Side-chain changes in a minibinder against an exonuclease domain-containing protein

The target is an exonuclease domain-containing protein.

Target sequence: MLPILLDIEASGFGRGSYPIEVGLARADGSTCAFLIQPLEEWTHWDPKAELLHGISRGRLHREGHPVIEVARWLNDELASAGIAYSDSWGYDNTWLSLLFHHAGMLPRFRLEALRRLLDESQLERWGAMKETIIRERGIQRHRAGEDARLLQLTYQRTRDAAGLA

Starting binder sequence: SKKNSERFEKLLKELAEQLREAAKFGSVAGAQNYEENFLAPRLSISQLKKAIKVFKEVKAKWGGDAARLLQQIIEAFEEVLKEKQQ

Predicted starting complex, target first:
């Protein structure tokens, strides 16, 4: 059973940043992701972040889902397992909390740092394995669904490699 | 304002009901993290006092695991209040 990965793309880093895309890599390896329609008061925008994720603010307004729909979807997906893991826990936990706050909802799951699942062997192999997977699969970086799956695959392969060593 | 205070009180009661639902299904850790680590620190002293009062009033009507969970939230809010008053 694979850990469920949650990844968040944001308007940037720093004060006033907000989530713009949330993605899951489910326990079975399938993925799903949603763009998030910015609230009126969510005015932060870092052009450097846009260069990475490729999502224009205009696209978010046209194609993004309301915060309440995304929060409800996350609860529907994650309440049974009660947990999801993230790579950048501090930022993701804050962005996740902001999403639920504006949705007026409580999370039905806990977000944990992915690093807590990694043993020393996995940490040593992590970077090289992640790069290998990116090359093998042609992963488009900085999109929440693909980044979540990348992290999940890296976990799986570093775990399996440790078992073979 | 009075309208803002009434809106805030309504939110608190809605969050309490969602916490009660979470307690039924054992999915409480995320809710606790949100309330204790995101919401409470961002509330003013006035808002914290209001939240504690409202949650105590709601808890008084509850029993079992839900009441125990809400008591944990109240205690966390009281800790944040104490810290802000220093």
């Amino acid at each position: 059973m694979l850990p469920i990965l949650l990844d968040i793309e944001a308007s940037g880093f720093g004060r006033g940043s907000y989530p713009i895309e949330v993605g899951l890599a489910r326990a079975d390896g399938s993925t799903c992701a949603f763009l998030i329609q910015p609230l009126e008061e969510w005015t932060h925008w870092d052009p450097k972040a846009e260069l990475l994720h490729g999502i224009s603010r205009g696209r978010l307004h046209r194609e993004g889902h309301p915060v309440i729909e995304v929060a409800r979807w996350l609860n529907d997906e994650l309440a049974s397992a009660g947990i999801a893991y993230s790579d950048s826990w501090g930022y993701d936990n804050t962005w996740l909390s902001l999403l639920f706050h504006h949705a007026g909802m409580l999370p039905r799951f806990r977000l944990e740092a992915l690093r807590r699942l990694l043993d020393e062997s996995q940490l040593e192999r992590w970077g090289a394995m992640k790069e290998t997977i990116i090359r093998e699969r042609g992963i488009q970086r900085h999109r929440a669904g693909e980044d979540a799956r990348l992290l999940q695959l890296t976990y799986q392969r570093t775990r399996d490699a440790a078992g073979l060593a | 304002s009075k309208k803002n205070s009434e809106r805030f009180e309504k939110l608190l009661k809605e969050l309490a009901e969602q916490l009660r639902e979470a307690a039924k299904f054992g999915s409480v850790a995320g809710a606790q993290n949100y309330e204790e680590n995101f919401l409470a620190p961002r509330l003013s002293i006035s808002q914290l006092k209001k939240a504690i009062k409202v949650f105590k009033e709601v808890k008084a009507k509850w029993g079992g695991d839900a009441a125990r969970l809400l008591q944990q939230i109240i205690e966390a809010f009281e800790e944040v209040l104490k810290e802000k008053q220093q």

All structures and binding outcomes here are computed predictions, not experimental measurements.

The first candidate puts S27Q into the starting binder, which is the parent until something outranks it. Binder Ser27 sits in a loop and only grazes target Arg108. Taken on its own, S27Q is predicted to strongly disfavor binding. The candidate has no reliable placement on the target, which the serine's slight contact does not explain.

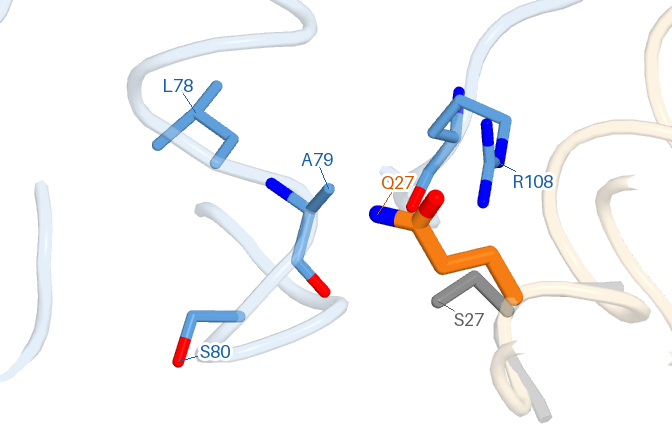
S27Q overlaid on the parent's pose near target Ala79, Ser80 and Arg108, with the old side chain gray, the new one orange and target residues blue. Only one of the repeated predictions is pictured each time, with dashes for its possible hydrogen bonds; the text goes by what most predictions agree on, which may be fewer bonds.

F38R replaces a helix 2 phenylalanine that rests against target Ser97, Leu98 and His101. Predicted affinity after F38R stands far below that of the parent. No convincing complex emerges, probably because a flexible, charged arginine is a poor substitute for a nonpolar ring against this target helix.

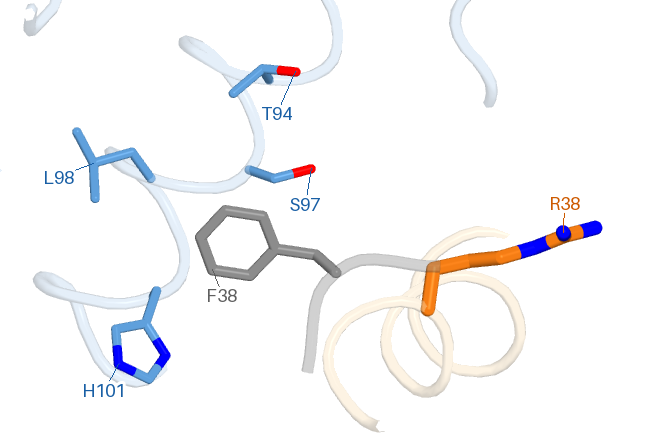
F38R overlaid on the parent's pose, with target Thr94, Ser97, Leu98 and His101.

A22V enlarges a helix 1 alanine that sits against target Arg108. After A22V, the binder is expected to hold the target far more loosely than the parent does. Val22 only brushes target Pro107 and Arg108, and the backbone hydrogen bond between binder Ala31 and target Pro107 is lost. The branched side chain may prop the two surfaces apart.

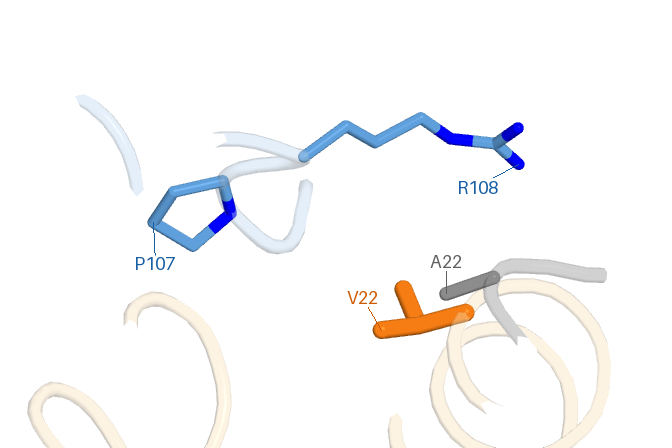
A22V beside target Pro107 and Arg108.

A31M changes the helix 2 alanine that makes that backbone bond and also touches target Leu106. This candidate is predicted to bind much more weakly than the parent. Its position on the target is uncertain. A bond between backbones requires a close approach, which likely leaves no room for methionine.

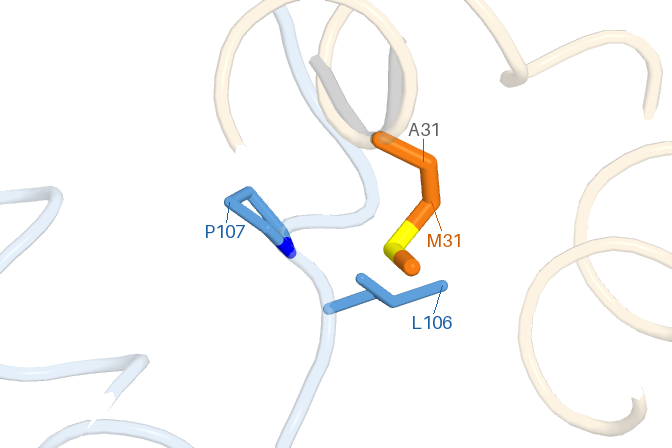
A31M superimposed on the parent complex, with target Leu106 and Pro107.

Y34T replaces a helix 2 tyrosine that contacts target Ser97, His101, Leu106 and Pro107 and hydrogen bonds to that histidine. For predicted binding, Y34T is highly detrimental. No dependable binding mode is found. Threonine keeps a hydroxyl but is presumably too short to span this patch.

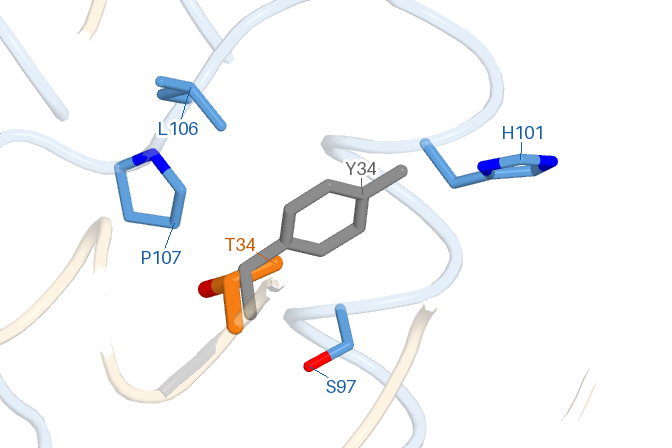
Y34T overlaid on the parent's pose, with target Ser97, His101, Leu106 and Pro107.

Y34Q puts glutamine in place of the same ring between target His101 and Leu106. Taken on its own, it appears to strongly disfavor modelled binding. Again the binder cannot be placed with confidence. Since neither polar replacement stands in for tyrosine, the broad aromatic surface probably matters.

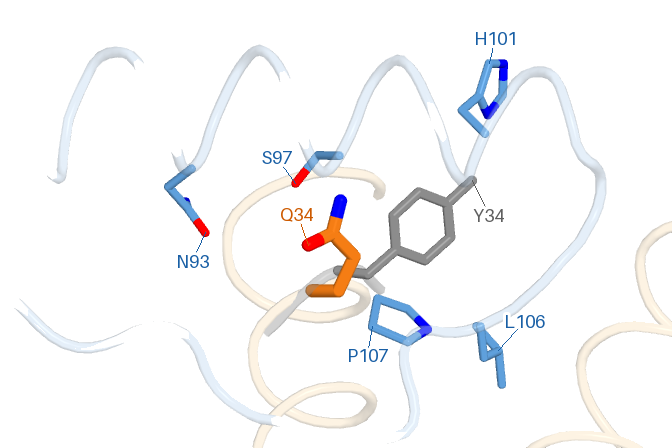
Y34Q overlaid on the parent's pose, with target Asn93, Ser97, His101, Leu106 and Pro107.

N33H alters a helix 2 asparagine that hydrogen bonds to target Asn93. Computed affinity after N33H stands well below the parent's, by a large margin. The docking is unresolved. Histidine can also form hydrogen bonds, but its larger ring may not match the amide's geometry.

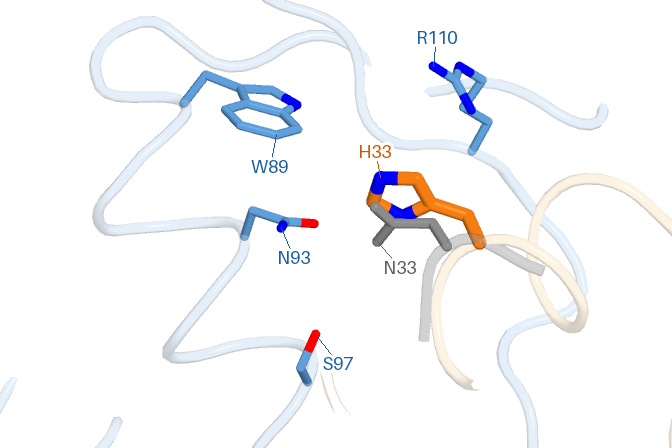
N33H superimposed on the parent complex, with target Trp89, Asn93, Ser97 and Arg110.

A31L returns to the binder alanine beside target Leu106 and Pro107. After A31L, the binder is predicted to hold on far more loosely than the parent does. It finds no trustworthy pose. As with methionine, the extra bulk seems to cost more than added hydrophobicity can repay.

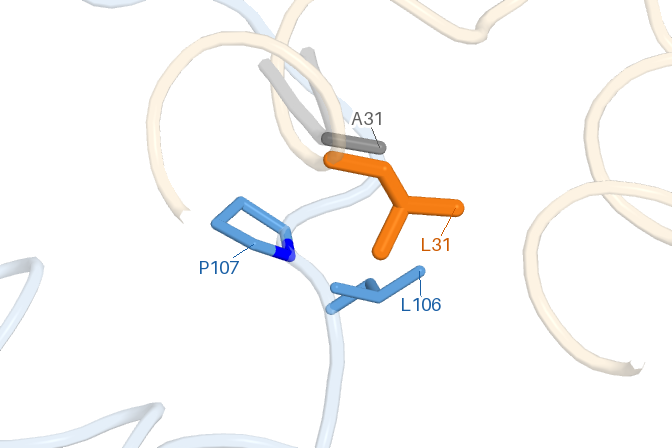
A31L overlaid on the parent's pose, with target Leu106 and Pro107.

N33I swaps the binder's partner for target Asn93 for a branched hydrocarbon. This candidate is expected to bind much more weakly than the parent. No clear bound arrangement results. Isoleucine's side chain cannot hydrogen bond, and together with N33H this suggests that both size and polarity count here.

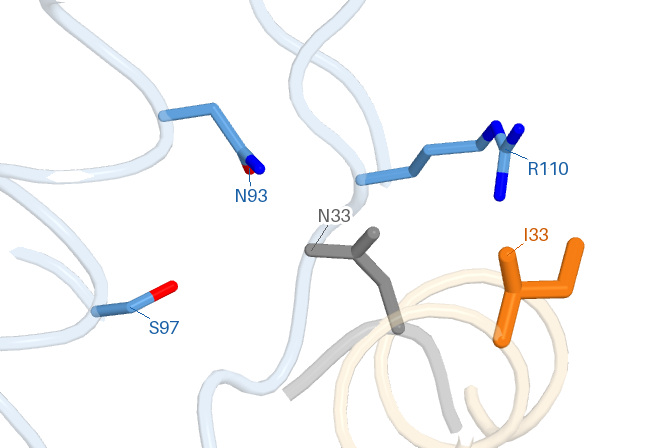
N33I overlaid on the parent's pose, with target Asn93, Ser97 and Arg110.

L15T shortens a helix 1 leucine that lies against target Leu106. For modelled binding, L15T is severely detrimental. Thr15 still touches target Leu106, so the contacts alone do not explain the drop. A smaller, more polar residue may bury that leucine less well or weaken the binder's helix.

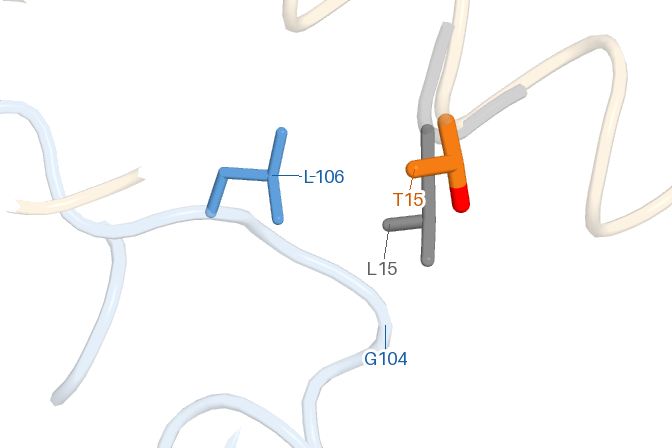
L15T beside target Gly104 and Leu106.

L19V changes the leucine one turn along helix 1, also in contact with target Leu106. Taken on its own, L19V is predicted to disfavor binding heavily. The complex is poorly defined. Valine is still hydrophobic, so its shorter reach or lower helix preference is the likelier cause.

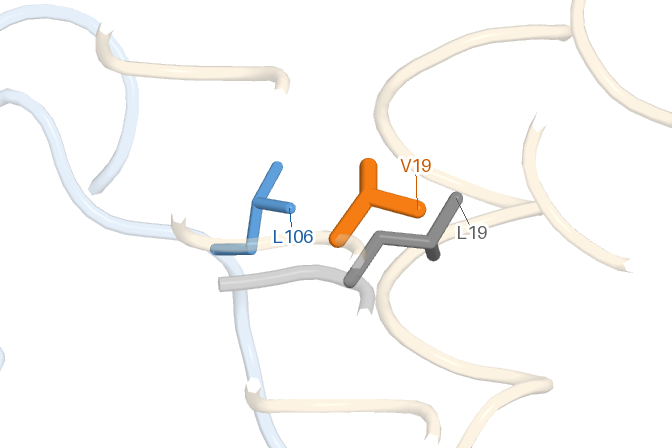
L19V beside target Leu106.

L11F replaces a helix 1 leucine with no consistent target contact. Predicted affinity after L11F stands above that of the parent. Phe11 settles against target His101, and the larger ring likely extends the aromatic cover that binder Tyr34 and Phe38 already give that histidine. This candidate becomes the parent.

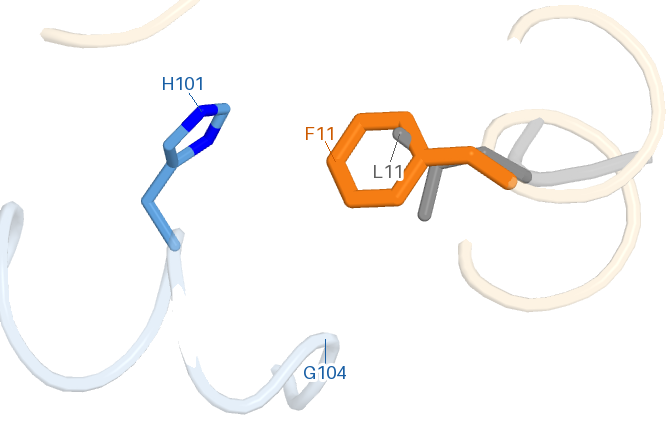
L11F beside target His101 and Gly104.

S27T adds a methyl group to the loop serine, which in this parent lightly brushes target Gly82 and Arg108. After S27T, the binder is expected to hold the target about as tightly as the parent does. Thr27 rests against target Gly82, a contact that apparently adds little, and the parent keeps Ser27.

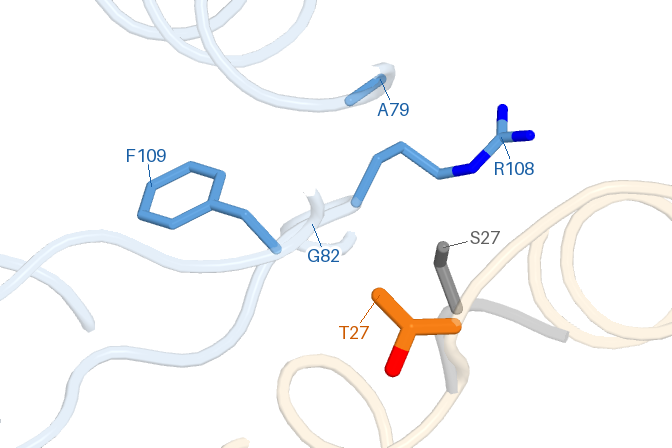
S27T with target Ala79, Gly82, Arg108 and Phe109.

S27Q, now made alongside Phe11, lengthens that same serine at the edge of target Gly82 and Arg108. This candidate is predicted to bind more strongly than the parent. Gln27 lies against target Arg108 and hydrogen bonds to it, plausibly thanks to a reach that serine and threonine lack. The same mutation fared very badly in the starting binder, so its effect depends on L11F. The contacts do not show why, though Phe11 may steady the pose enough for the loop to engage. S27Q joins L11F in the parent.

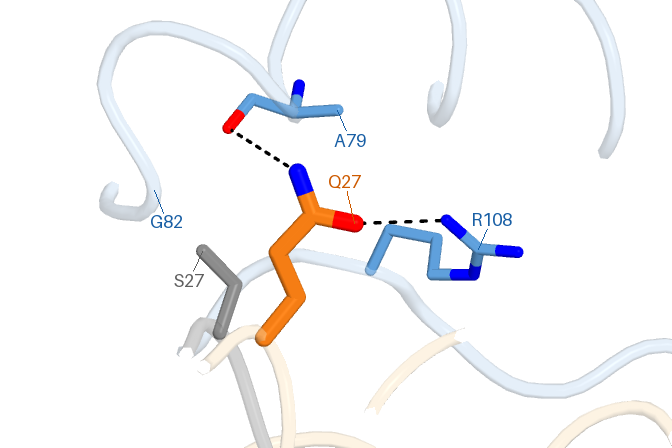
S27Q with target Ala79, Gly82 and Arg108.

G30Y adds a large ring at a helix 2 glycine that skims target Pro107, Phe109 and Arg110. For predicted binding, G30Y is strongly detrimental. The candidate has no credible placement. The helix probably runs too close to the target here to fit a tyrosine.

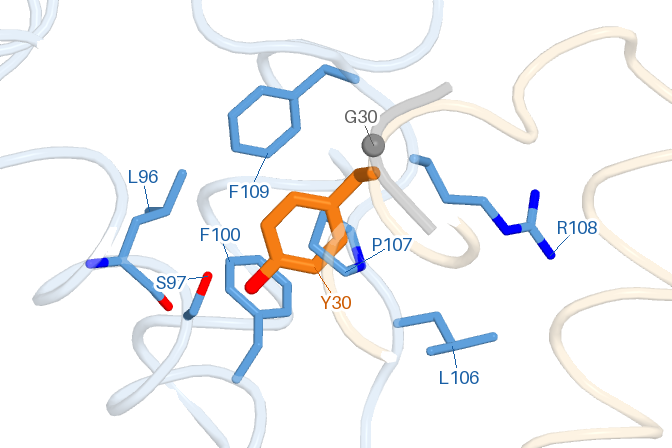
G30Y overlaid on the parent's pose, with target residues including Phe100, Pro107 and Phe109.

E35L replaces a helix 2 glutamate that leans on target Leu106. Taken on its own, E35L appears to favor modelled binding. Leu35 touches the same residue, so the gain likely comes from giving a nonpolar target side chain a nonpolar neighbor in place of a charge. E35L is carried forward with L11F and S27Q.

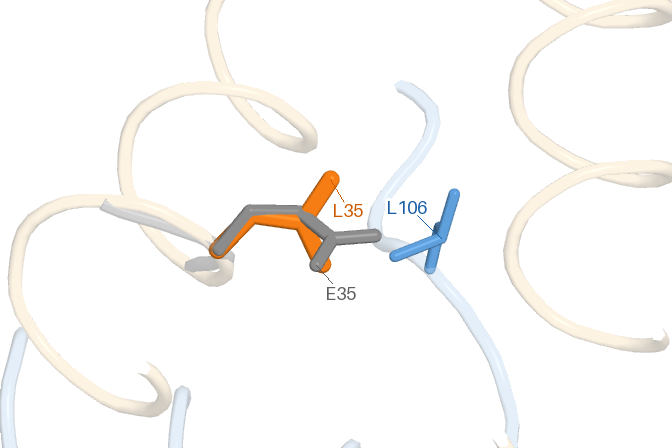
E35L beside target Leu106.

A31E introduces a charge at the binder alanine that touches target Leu106 and bonds to the backbone of target Pro107. Computed affinity after A31E stands far below that of the parent. The binder shifts, and Glu31 now contacts target Trp89 and Gly90, hydrogen bonds to that glycine's backbone and forms a salt bridge with target Arg115. Meanwhile, binder Ala22 and Gln27 lose their hold on target Arg108. Like methionine and leucine, glutamate seems too large for the original site, and the new contacts apparently do not compensate.

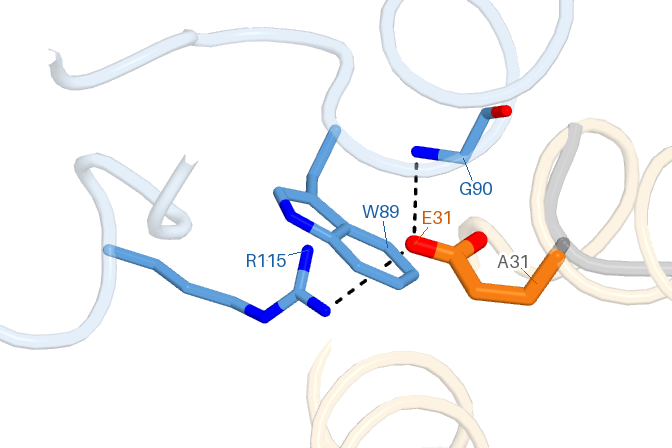
A31E with the parent overlaid on the candidate's pose, showing target Trp89, Gly90 and Arg115.

The best design overall carries L11F, S27Q and E35L. It ranks far above the start in predicted binding, and its interface is modelled with confidence.

Final binder sequence: SKKNSERFEKFLKELAEQLREAAKFGQVAGAQNYLENFLAPRLSISQLKKAIKVFKEVKAKWGGDAARLLQQIIEAFEEVLKEKQQ

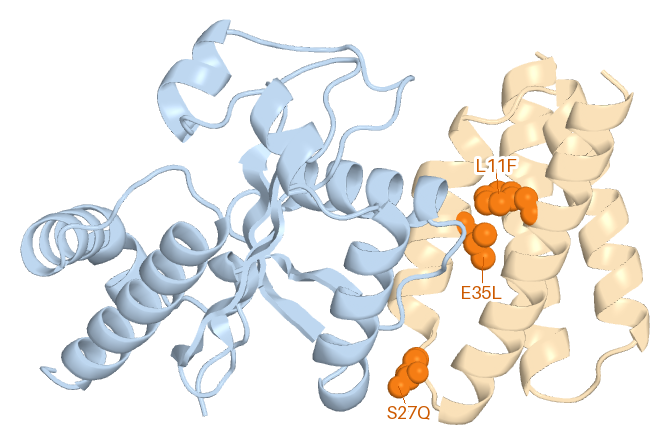
The whole final complex, with the target pale blue, the binder pale orange and side chains that differ from the start as orange spheres.

The predictions favor a binder that surrounds target Leu106 with hydrophobic side chains, here Leu15, Leu19 and Leu35, and covers target His101 with aromatic rings, here Phe11, Tyr34 and Phe38. Amides supply polar contacts, with binder Asn33 bonding to target Asn93 and, when Phe11 is present, binder Gln27 bonding to target Arg108. Binder Gln18 also bonds to the backbone of target Gly104 and Leu106, and binder Ala29 touches target Arg110, though no candidate varies either.

Where the binder runs close to the target loop around Pro107, the predictions favor keeping its Ala22, Gly30 and Ala31 small. They argue against adding bulk at those positions, shortening Leu15 or Leu19, trading Asn33 for a bulkier or nonpolar residue, and replacing the rings of Tyr34 or Phe38 with polar or charged side chains.